Biochemist: The target is a DUF3263 domain-containing protein from Gordonia, possibly just one domain of it, and the binder is a nanobody, numbered sequentially along its chain.

Target: MTVHQLRPNNERRNLPADNQTTPLDFLAQWYRHGGGSDQEIFETFGITSREYFSHILETLDDEHSDFSVATVAAIRSVARRRLWLAS

Starting nanobody: QVQLQESGGGLVQAGGSLRLSCAASGTIFSINSAGWYRQAPGKERELVAGISPSDLIYYADSVKGRFTISRDNAKNTVYLQMNSLKPEDTAVYYCAVRDRESRNYFSIQIYWGQGTQVTVSS

Predicted structure:
């Protein structure tokens, strides 16, 4: 875990292509750590942080989730902060 | 199946330039996103530059202002223009491409090239 974002993609996301982490699941893992690096996000999803966090905010507006209200609020806060920083 | 053909690597003096190309062929619908990675001996592979489906771009801090990623979707080709090369840029460079099989940005079908050597001498 300590060098998780510096590892080659195979060990963290080396599952076959059809078993992947969703954008929301990724942020649920990483929101306490600031949402993951720009490099990790691109390596995982093929998009920039700006695109990723915009998608997260749209998803939170449009979907029911199993997360608590407090967790959703924290995730939204991280996504808004990251978008502000990327602007 | 998608096949990636990389070209443009080689030996160059510090301060010089190279342009890498990565042509995708086979059963590709279109390039969704693409990235250039590099790996120097004894180091982990790192993402150098990436281009998103919306043409937004990521650069590693070590190459900002010197490297430019671009693509030509009509040719299913991705480029990396490398200027002001330094010995620290010496590595095998790999192209990685995501195919646009669906409207979902989050497809994980990634295709990798075989790599092309870039060597920058002082």
């Amino acid at each position: 875990m300590t060098v998780h974002q510096l590892r080659p993609n195979n060990e963290r996301r080396n599952l076959p292509a059809d078993n992947q982490t969703t954008p929301l699941d990724f942020l649920a893992q990483w929101y306490r750590h600031g949402g993951g690096s720009d490099q990790e996000i691109f390596e995982t999803f093929g998009i920039t942080s700006r695109e990723y966090f915009s998608h997260i905010l749209e998803t939170l507006d449009d979907e029911h989730s199993d997360f608590s209200v407090a967790t959703v609020a924290a995730i939204r806060s991280v996504a808004r902060r990251r978008l502000w920083l990327a602007s | 199946q998608v096949q990636l053909q990389e070209s443009g690597g080689g030996l160059v003096q510090a301060g010089g330039s190279l342009r890498l190309s990565c042509a995708a062929s086979g059963t590709i619908f279109s390039i969704n996103s693409a990235g250039w990675y590099r790996q120097a001996p004894g180091k982990e592979r790192e993402l150098v530059a990436g281009i998103s489906p919306s043409d937004l771009i990521y650069y590693a801090d070590s190459v900002k202002g010197r490297f430019t990623i671009s693509r030509d979707n009509a040719k299913n080709t991705v480029y990396l223009q490398m200027n002001s090369l330094k010995p620290e840029d010496t590595a095998v460079y790999y192209c990685a491409v995501r195919d646009r099989e669906s409207r979902n940005y989050f497809s994980i079908q990634i295709y990798w090239g075989q790599g092309t050597q870039v060597t920058v001498s002082s």

How does the starting design sit?

Structural biologist: All the structures and outcomes here are computed rather than measured. The nanobody covers the target's helical residues D38 to F45 and the following loop. From the framework, Y37 rests against target E43, and L47 against Q39, F42 and E43. CDR1 places S33 on target G46. In CDR2, S52 and S54 hydrogen-bond to target E51, while P53 meets I47, L56 meets E51, and Y58 lies across D38 and Q39.

In CDR3, R98 hydrogen-bonds to the backbone of target E43 and T44 and leans on F45 and G46. Binder F106 contacts P23, F45 and H55 and makes a backbone hydrogen bond with Q20, which binder I108 also touches.

Biochemist: With that as the baseline, what does S52→F do in CDR2?

Structural biologist: The variant is predicted to bind much more weakly, with no reliable placement on the target. Phenylalanine lacks the hydroxyl that serine can offer target E51, and its ring may not fit.

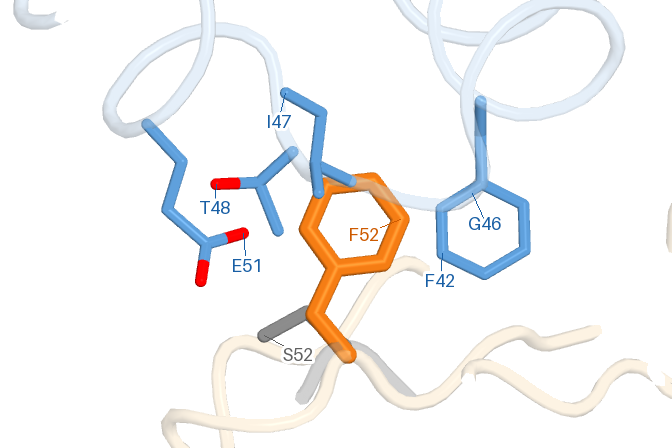
S52→F overlaid on the earlier pose near target F42, I47 and E51, with the old side chain gray, the new one orange and target residues blue. Only one of the repeated predictions is pictured each time, with dashes for its possible hydrogen bonds; only those that persist from model to model count as bonds in the text.

Biochemist: And S52→E?

Structural biologist: Predicted binding is again far weaker, and the pose is uncertain. An acid replaces the hydrogen-bond donor facing acidic target E51. Together, the two substitutions suggest that this position suits a small donor.

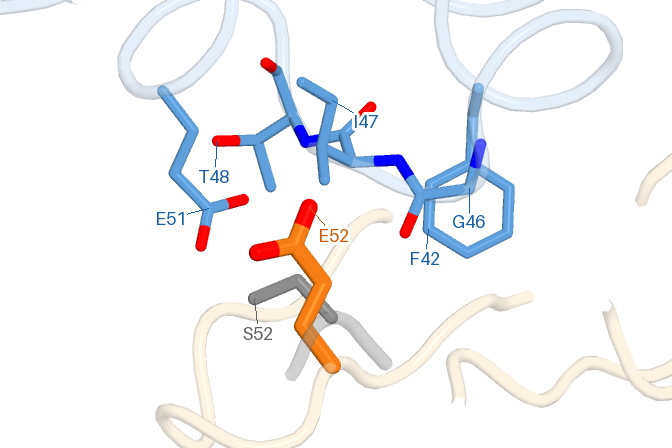
S52→E overlaid on the earlier pose near target I47, T48 and E51.

Biochemist: What about S33→T in CDR1?

Structural biologist: It is predicted to bind much more weakly. Serine sits against target G46, and threonine yields no dependable pose. The hydroxyl is retained, so the added methyl group may crowd that close approach.

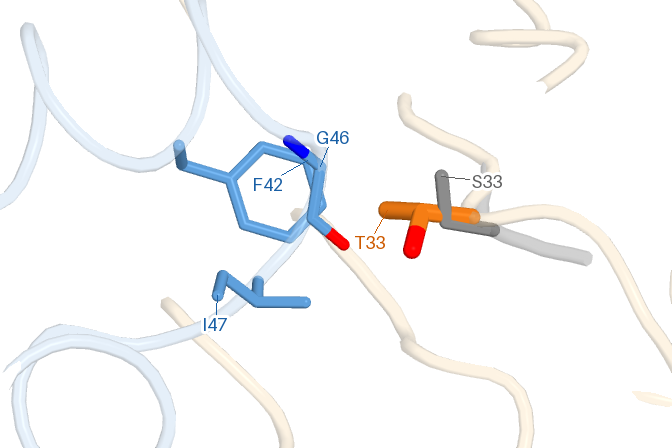
S33→T overlaid on the earlier pose near target F42, G46 and I47.

Biochemist: How does R98→E fare in CDR3?

Structural biologist: Much weaker binding is predicted, with no clear docking arrangement. Arginine can donate hydrogen bonds to the backbone carbonyls of target E43 and T44, where a helix ends. Glutamate cannot, and its charge is probably unwelcome there.

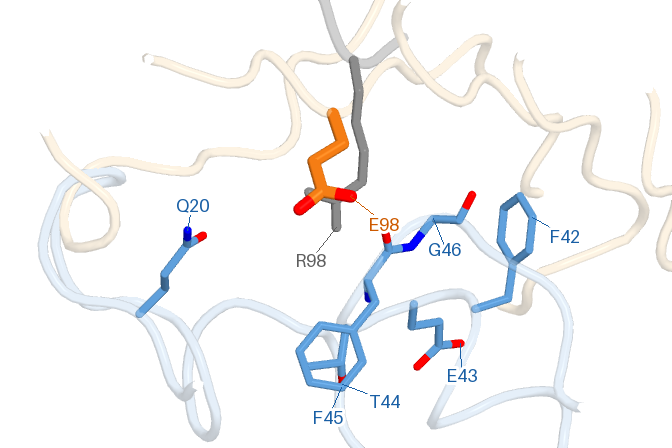
R98→E overlaid on the earlier pose near target E43, T44, F45 and G46.

Biochemist: Back in CDR2, what happens with P53→R?

Structural biologist: This design is predicted to bind far more weakly and has no trustworthy pose. Proline gives target I47 a compact nonpolar partner and restrains the binder's loop. A long, charged arginine could upset either role.

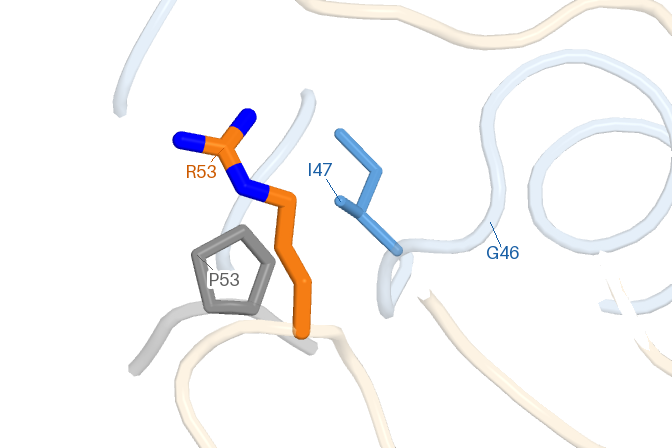
P53→R near target G46 and I47.

Biochemist: And G35→K, at the end of CDR1?

Structural biologist: The prediction is much weaker binding, again without a settled pose. Glycine only grazes target F42, but a residue with so little contact can still matter by leaving room. Lysine may fill space the target needs.

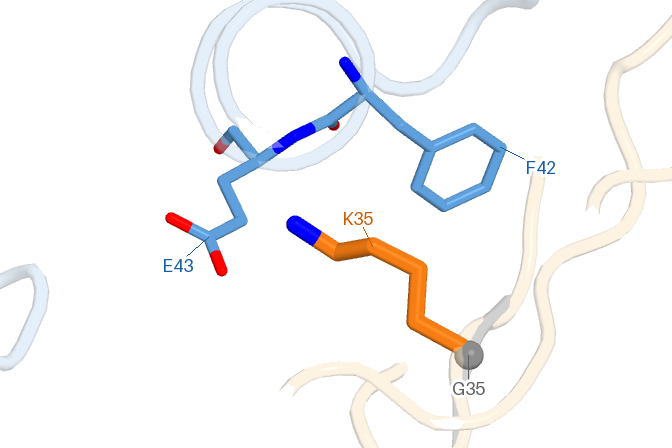
G35→K overlaid on the earlier pose near target F42 and E43.

Biochemist: What comes of S107→N in CDR3?

Structural biologist: It is predicted to bind more tightly and becomes the baseline. Serine has no consistent contact, whereas asparagine just brushes target P16 and A17. Such faint contacts don't really explain the gain.

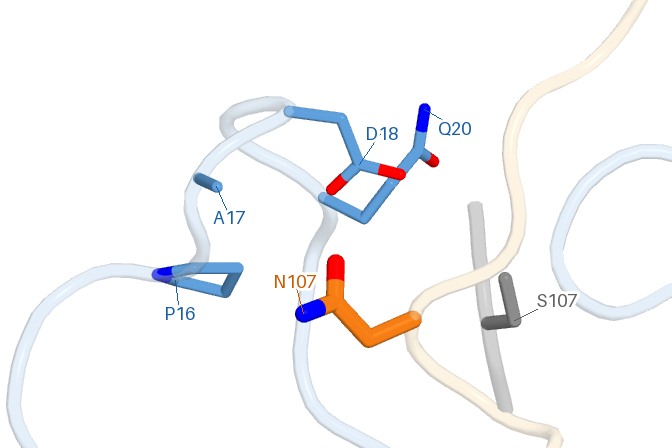
S107→N near target P16, A17, D18 and Q20.

Biochemist: On that baseline, what does G50→Y do in CDR2?

Structural biologist: The nanobody is predicted to bind much more weakly, and its placement becomes unreliable. This glycine also lies just within reach of target F42, so there is probably too little room for a tyrosine ring.

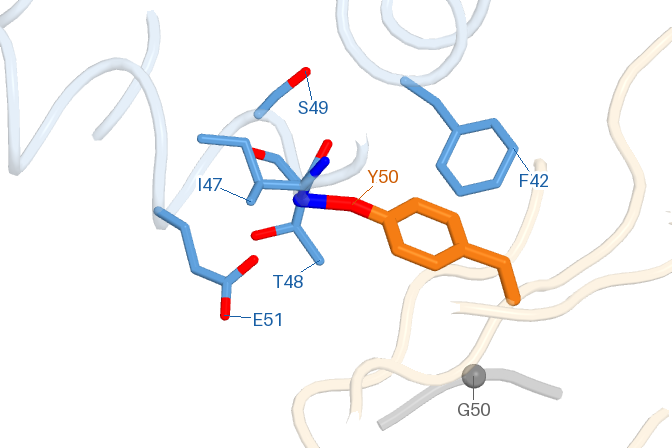
G50→Y near target F42, I47, T48 and E51.

Biochemist: Returning to CDR1, how about S33→L?

Structural biologist: Far weaker binding is expected, with no convincing pose. Leucine is bulkier than the serine facing target G46 and has no hydroxyl. Since threonine keeps the hydroxyl and also fares badly, size is the likelier shared problem.

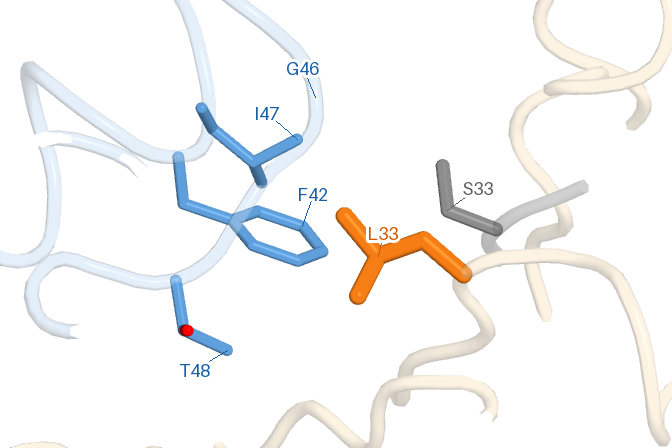
S33→L near target F42, G46 and I47.

Biochemist: What is the effect of I110→T in CDR3?

Structural biologist: It is predicted to bind more weakly, so the baseline stands. Neither side chain contacts the target consistently, yet the pose moves. Binder R45 and L47 gain backbone hydrogen bonds to target Q39, while Y58 loses its packing on Q39 and R98 its bond to the E43 backbone. The effect appears indirect.

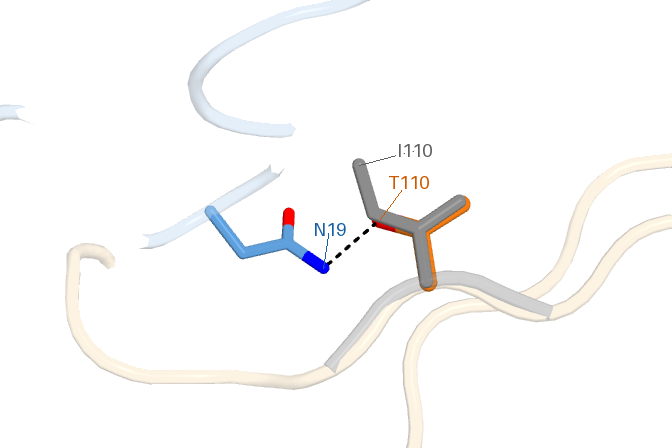
I110→T near target N19, with the old binder overlaid on the new pose.

Biochemist: And L56→E in CDR2?

Structural biologist: This variant is predicted to bind more tightly and takes over as the baseline. Leucine simply rests on target E51. Glutamate packs against T48, R50 and E51, hydrogen-bonds to T48 and forms a salt bridge with R50. It also brings a like charge close to E51, but the new polar partners apparently outweigh that.

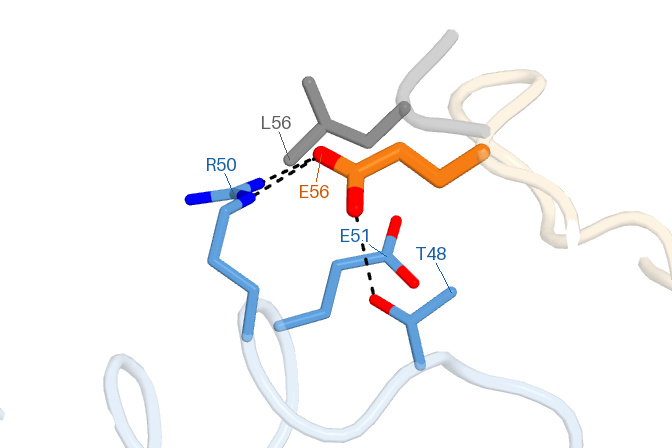
L56→E near target T48, R50 and E51.

Biochemist: With both substitutions in place, what does R100→Y do in CDR3?

Structural biologist: Tighter binding is predicted, and this one is carried forward too. Arginine has no lasting contact, while tyrosine hydrogen-bonds to the backbone of target F45. The pose shifts, separating binder Y37 from E43 and F106 from P23, and R98 loses its bond to the T44 backbone. The new bond plausibly helps, though its contribution can't be separated from the repositioning.

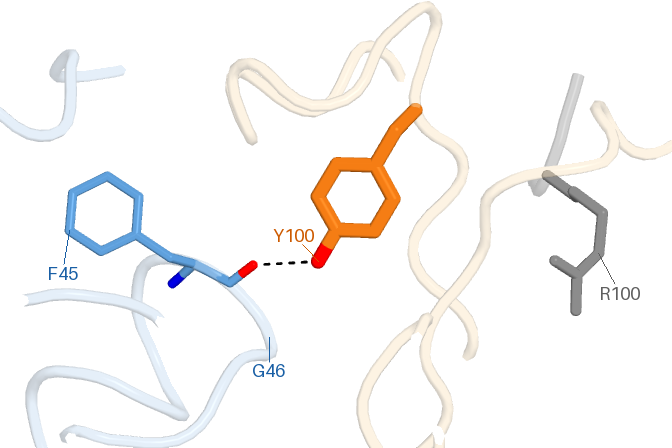
R100→Y near target F45 and G46, with the old binder overlaid on the new pose.

Biochemist: What about Y58→K in CDR2?

Structural biologist: It is predicted to bind much more weakly. In this baseline the tyrosine spans target D38, Q39 and F42, and lysine keeps only F42. As the binder moves, S52 loses its packing on I47, and E56 its bond to T48 and packing on R50. New hydrogen bonds from binder Y37 to the E43 backbone and from S54 to E51 evidently don't compensate.

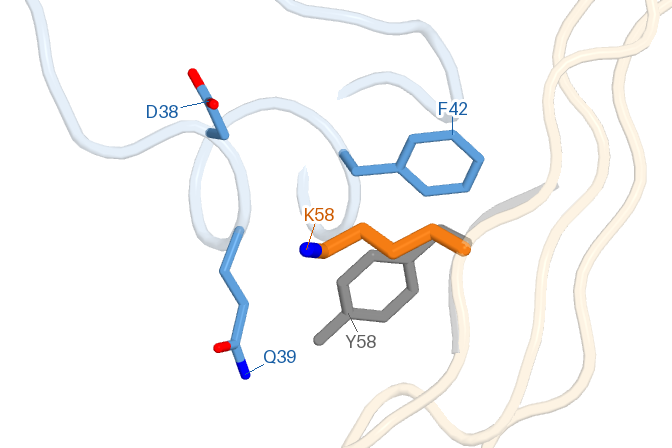
Y58→K near target D38, Q39 and F42, with the old binder overlaid on the new pose.

Biochemist: How does N104→S in CDR3 compare?

Structural biologist: It is predicted to bind about as tightly as the baseline, which stays. Asparagine only skims target P23 and H55, and serine makes no regular contact. The pose shifts and binder S54 gains a hydrogen bond to E51, without a clear benefit.

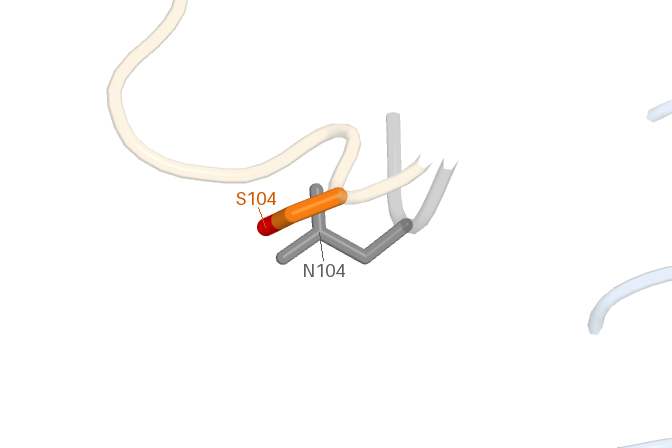
N104→S, with the old binder overlaid on the new pose and no target residue close enough to draw.

Biochemist: What does I110→T do on the present baseline?

Structural biologist: This time predicted binding is essentially unchanged, and the substitution is not kept. Again neither residue has a stable target contact. The earlier penalty is absent with E56 and Y100 present, so a substitution's effect can depend on the rest of the design.

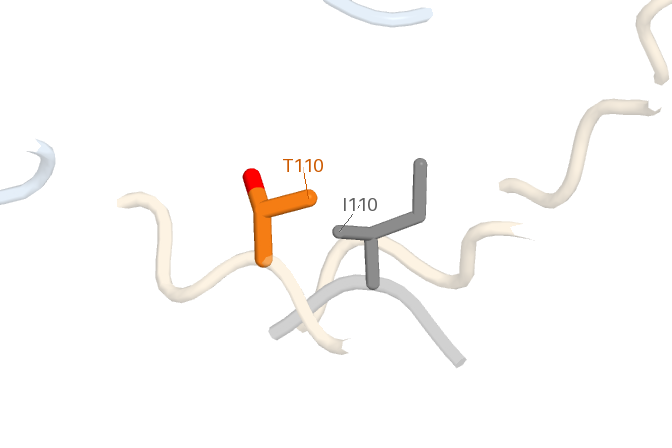
I110→T, with no target residue close enough to draw.

Biochemist: And Y58→E in CDR2?

Structural biologist: The design is predicted to bind far more weakly. Glutamate packs on target D38 and T48 and hydrogen-bonds to the S49 backbone, but gives up Q39 and F42 and puts a negative charge beside D38. In the altered pose, binder L47 leaves E43 while F106 regains P23. With both charges faring badly at position 58, losing the broad aromatic ring is the likely common cause.

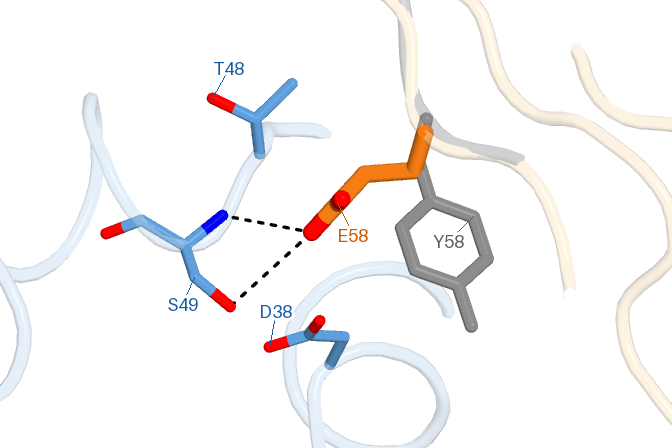
Y58→E near target D38, T48 and S49, with the old binder overlaid on the new pose.

Biochemist: Does the charge reversal E101→R in CDR3 change anything?

Structural biologist: Predicted binding stays about the same, as does the baseline. Although the pose moves, neither residue engages the target steadily, which may be why the charge matters little.

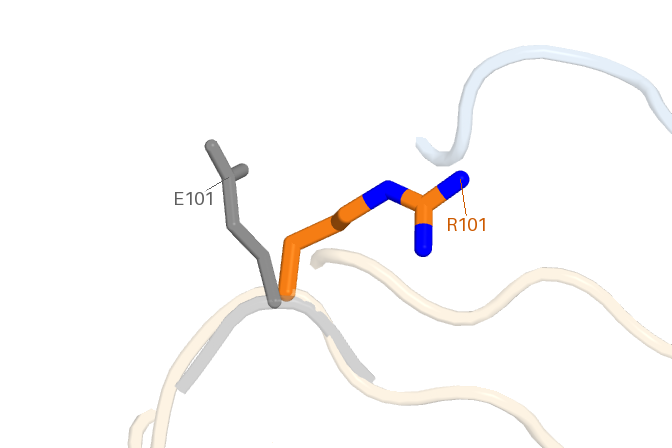
E101→R, with the old binder overlaid on the new pose and no target residue close enough to draw.

Biochemist: What happens with G50→F in CDR2?

Structural biologist: It is predicted to bind much more weakly, with no credible pose. Phenylalanine behaves like tyrosine here, which points to the ring's bulk beside target F42 as the trouble, rather than tyrosine's hydroxyl.

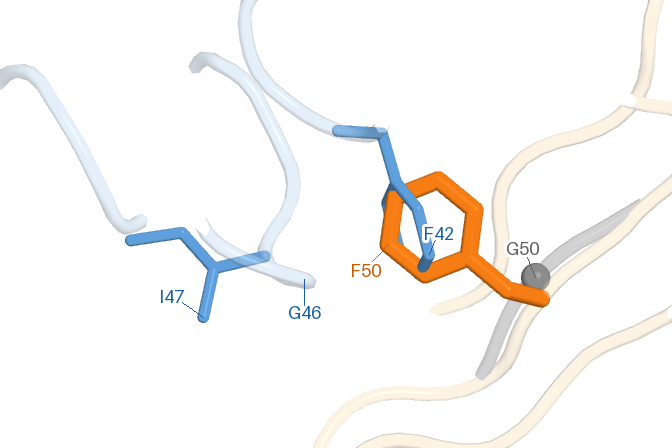
G50→F overlaid on the earlier pose near target F42, G46 and I47.

Biochemist: And I57→E, also in CDR2?

Structural biologist: No real change in binding is predicted, so it is not adopted. Both side chains make only glancing contact with target T48. The pose shifts, with binder S54 hydrogen-bonding to E51 and W112 reaching target P8, but this glutamate finds no salt bridge like its neighbor's.

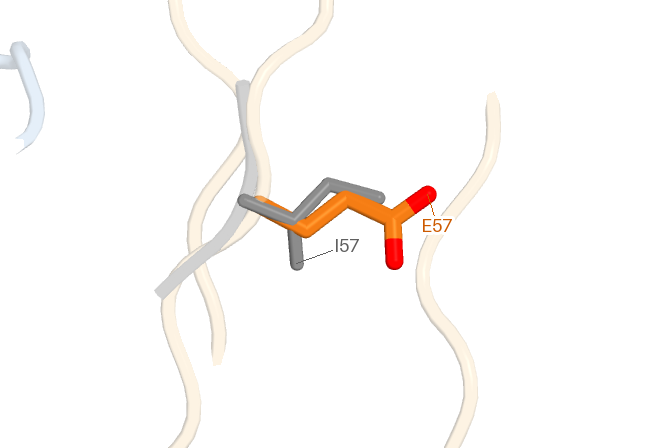
I57→E, with the old binder overlaid on the new pose and no target residue close enough to draw.

Biochemist: Which design comes out best overall?

Structural biologist: The one combining S107→N, L56→E and R100→Y. It is predicted to bind much more tightly than the starting design, and its interface is modelled with confidence.

Final nanobody: QVQLQESGGGLVQAGGSLRLSCAASGTIFSINSAGWYRQAPGKERELVAGISPSDEIYYADSVKGRFTISRDNAKNTVYLQMNSLKPEDTAVYYCAVRDYESRNYFNIQIYWGQGTQVTVSS

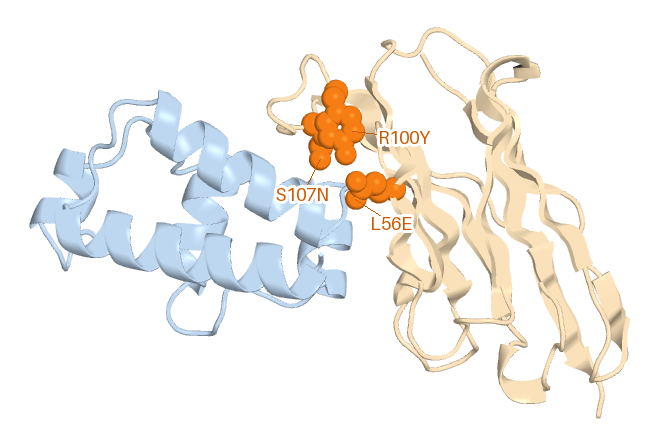
The whole final complex, with the target pale blue, the binder pale orange and the side chains that differ from the start as orange spheres.

Biochemist: So what does this target want from a binder?

Structural biologist: The predictions favor a close fit over target D38 to E51. Binder L47 supplies nonpolar packing on F42 and E43, and position 58 favors an aromatic ring across D38, Q39 and F42. Small serines suit positions 33 and 52, the first hydrogen-bonding to the G46 backbone and the second to E51 while packing on I47. Position 56 favors an acid that reaches T48 and R50.

In CDR3, the favored design uses R98 and Y100 to hydrogen-bond to the backbone of target E43 and F45, respectively. Binder Y105 packs on I47 and H55, and F106 on Q20, T21 and T22, though neither aromatic is varied in these trials, nor is L47. Asparagine is preferred at 107, but its bond to Q20 uses the binder's backbone, so the reason remains unclear.

The predictions argue against enlarging binder S33 or S52, putting bulky side chains in place of G35 or G50 near target F42, swapping P53 for arginine, reversing the charge of R98, or trading Y58 for either charge. The substitutions tried at peripheral positions 57, 101, 104 and 110 offer no predicted gain.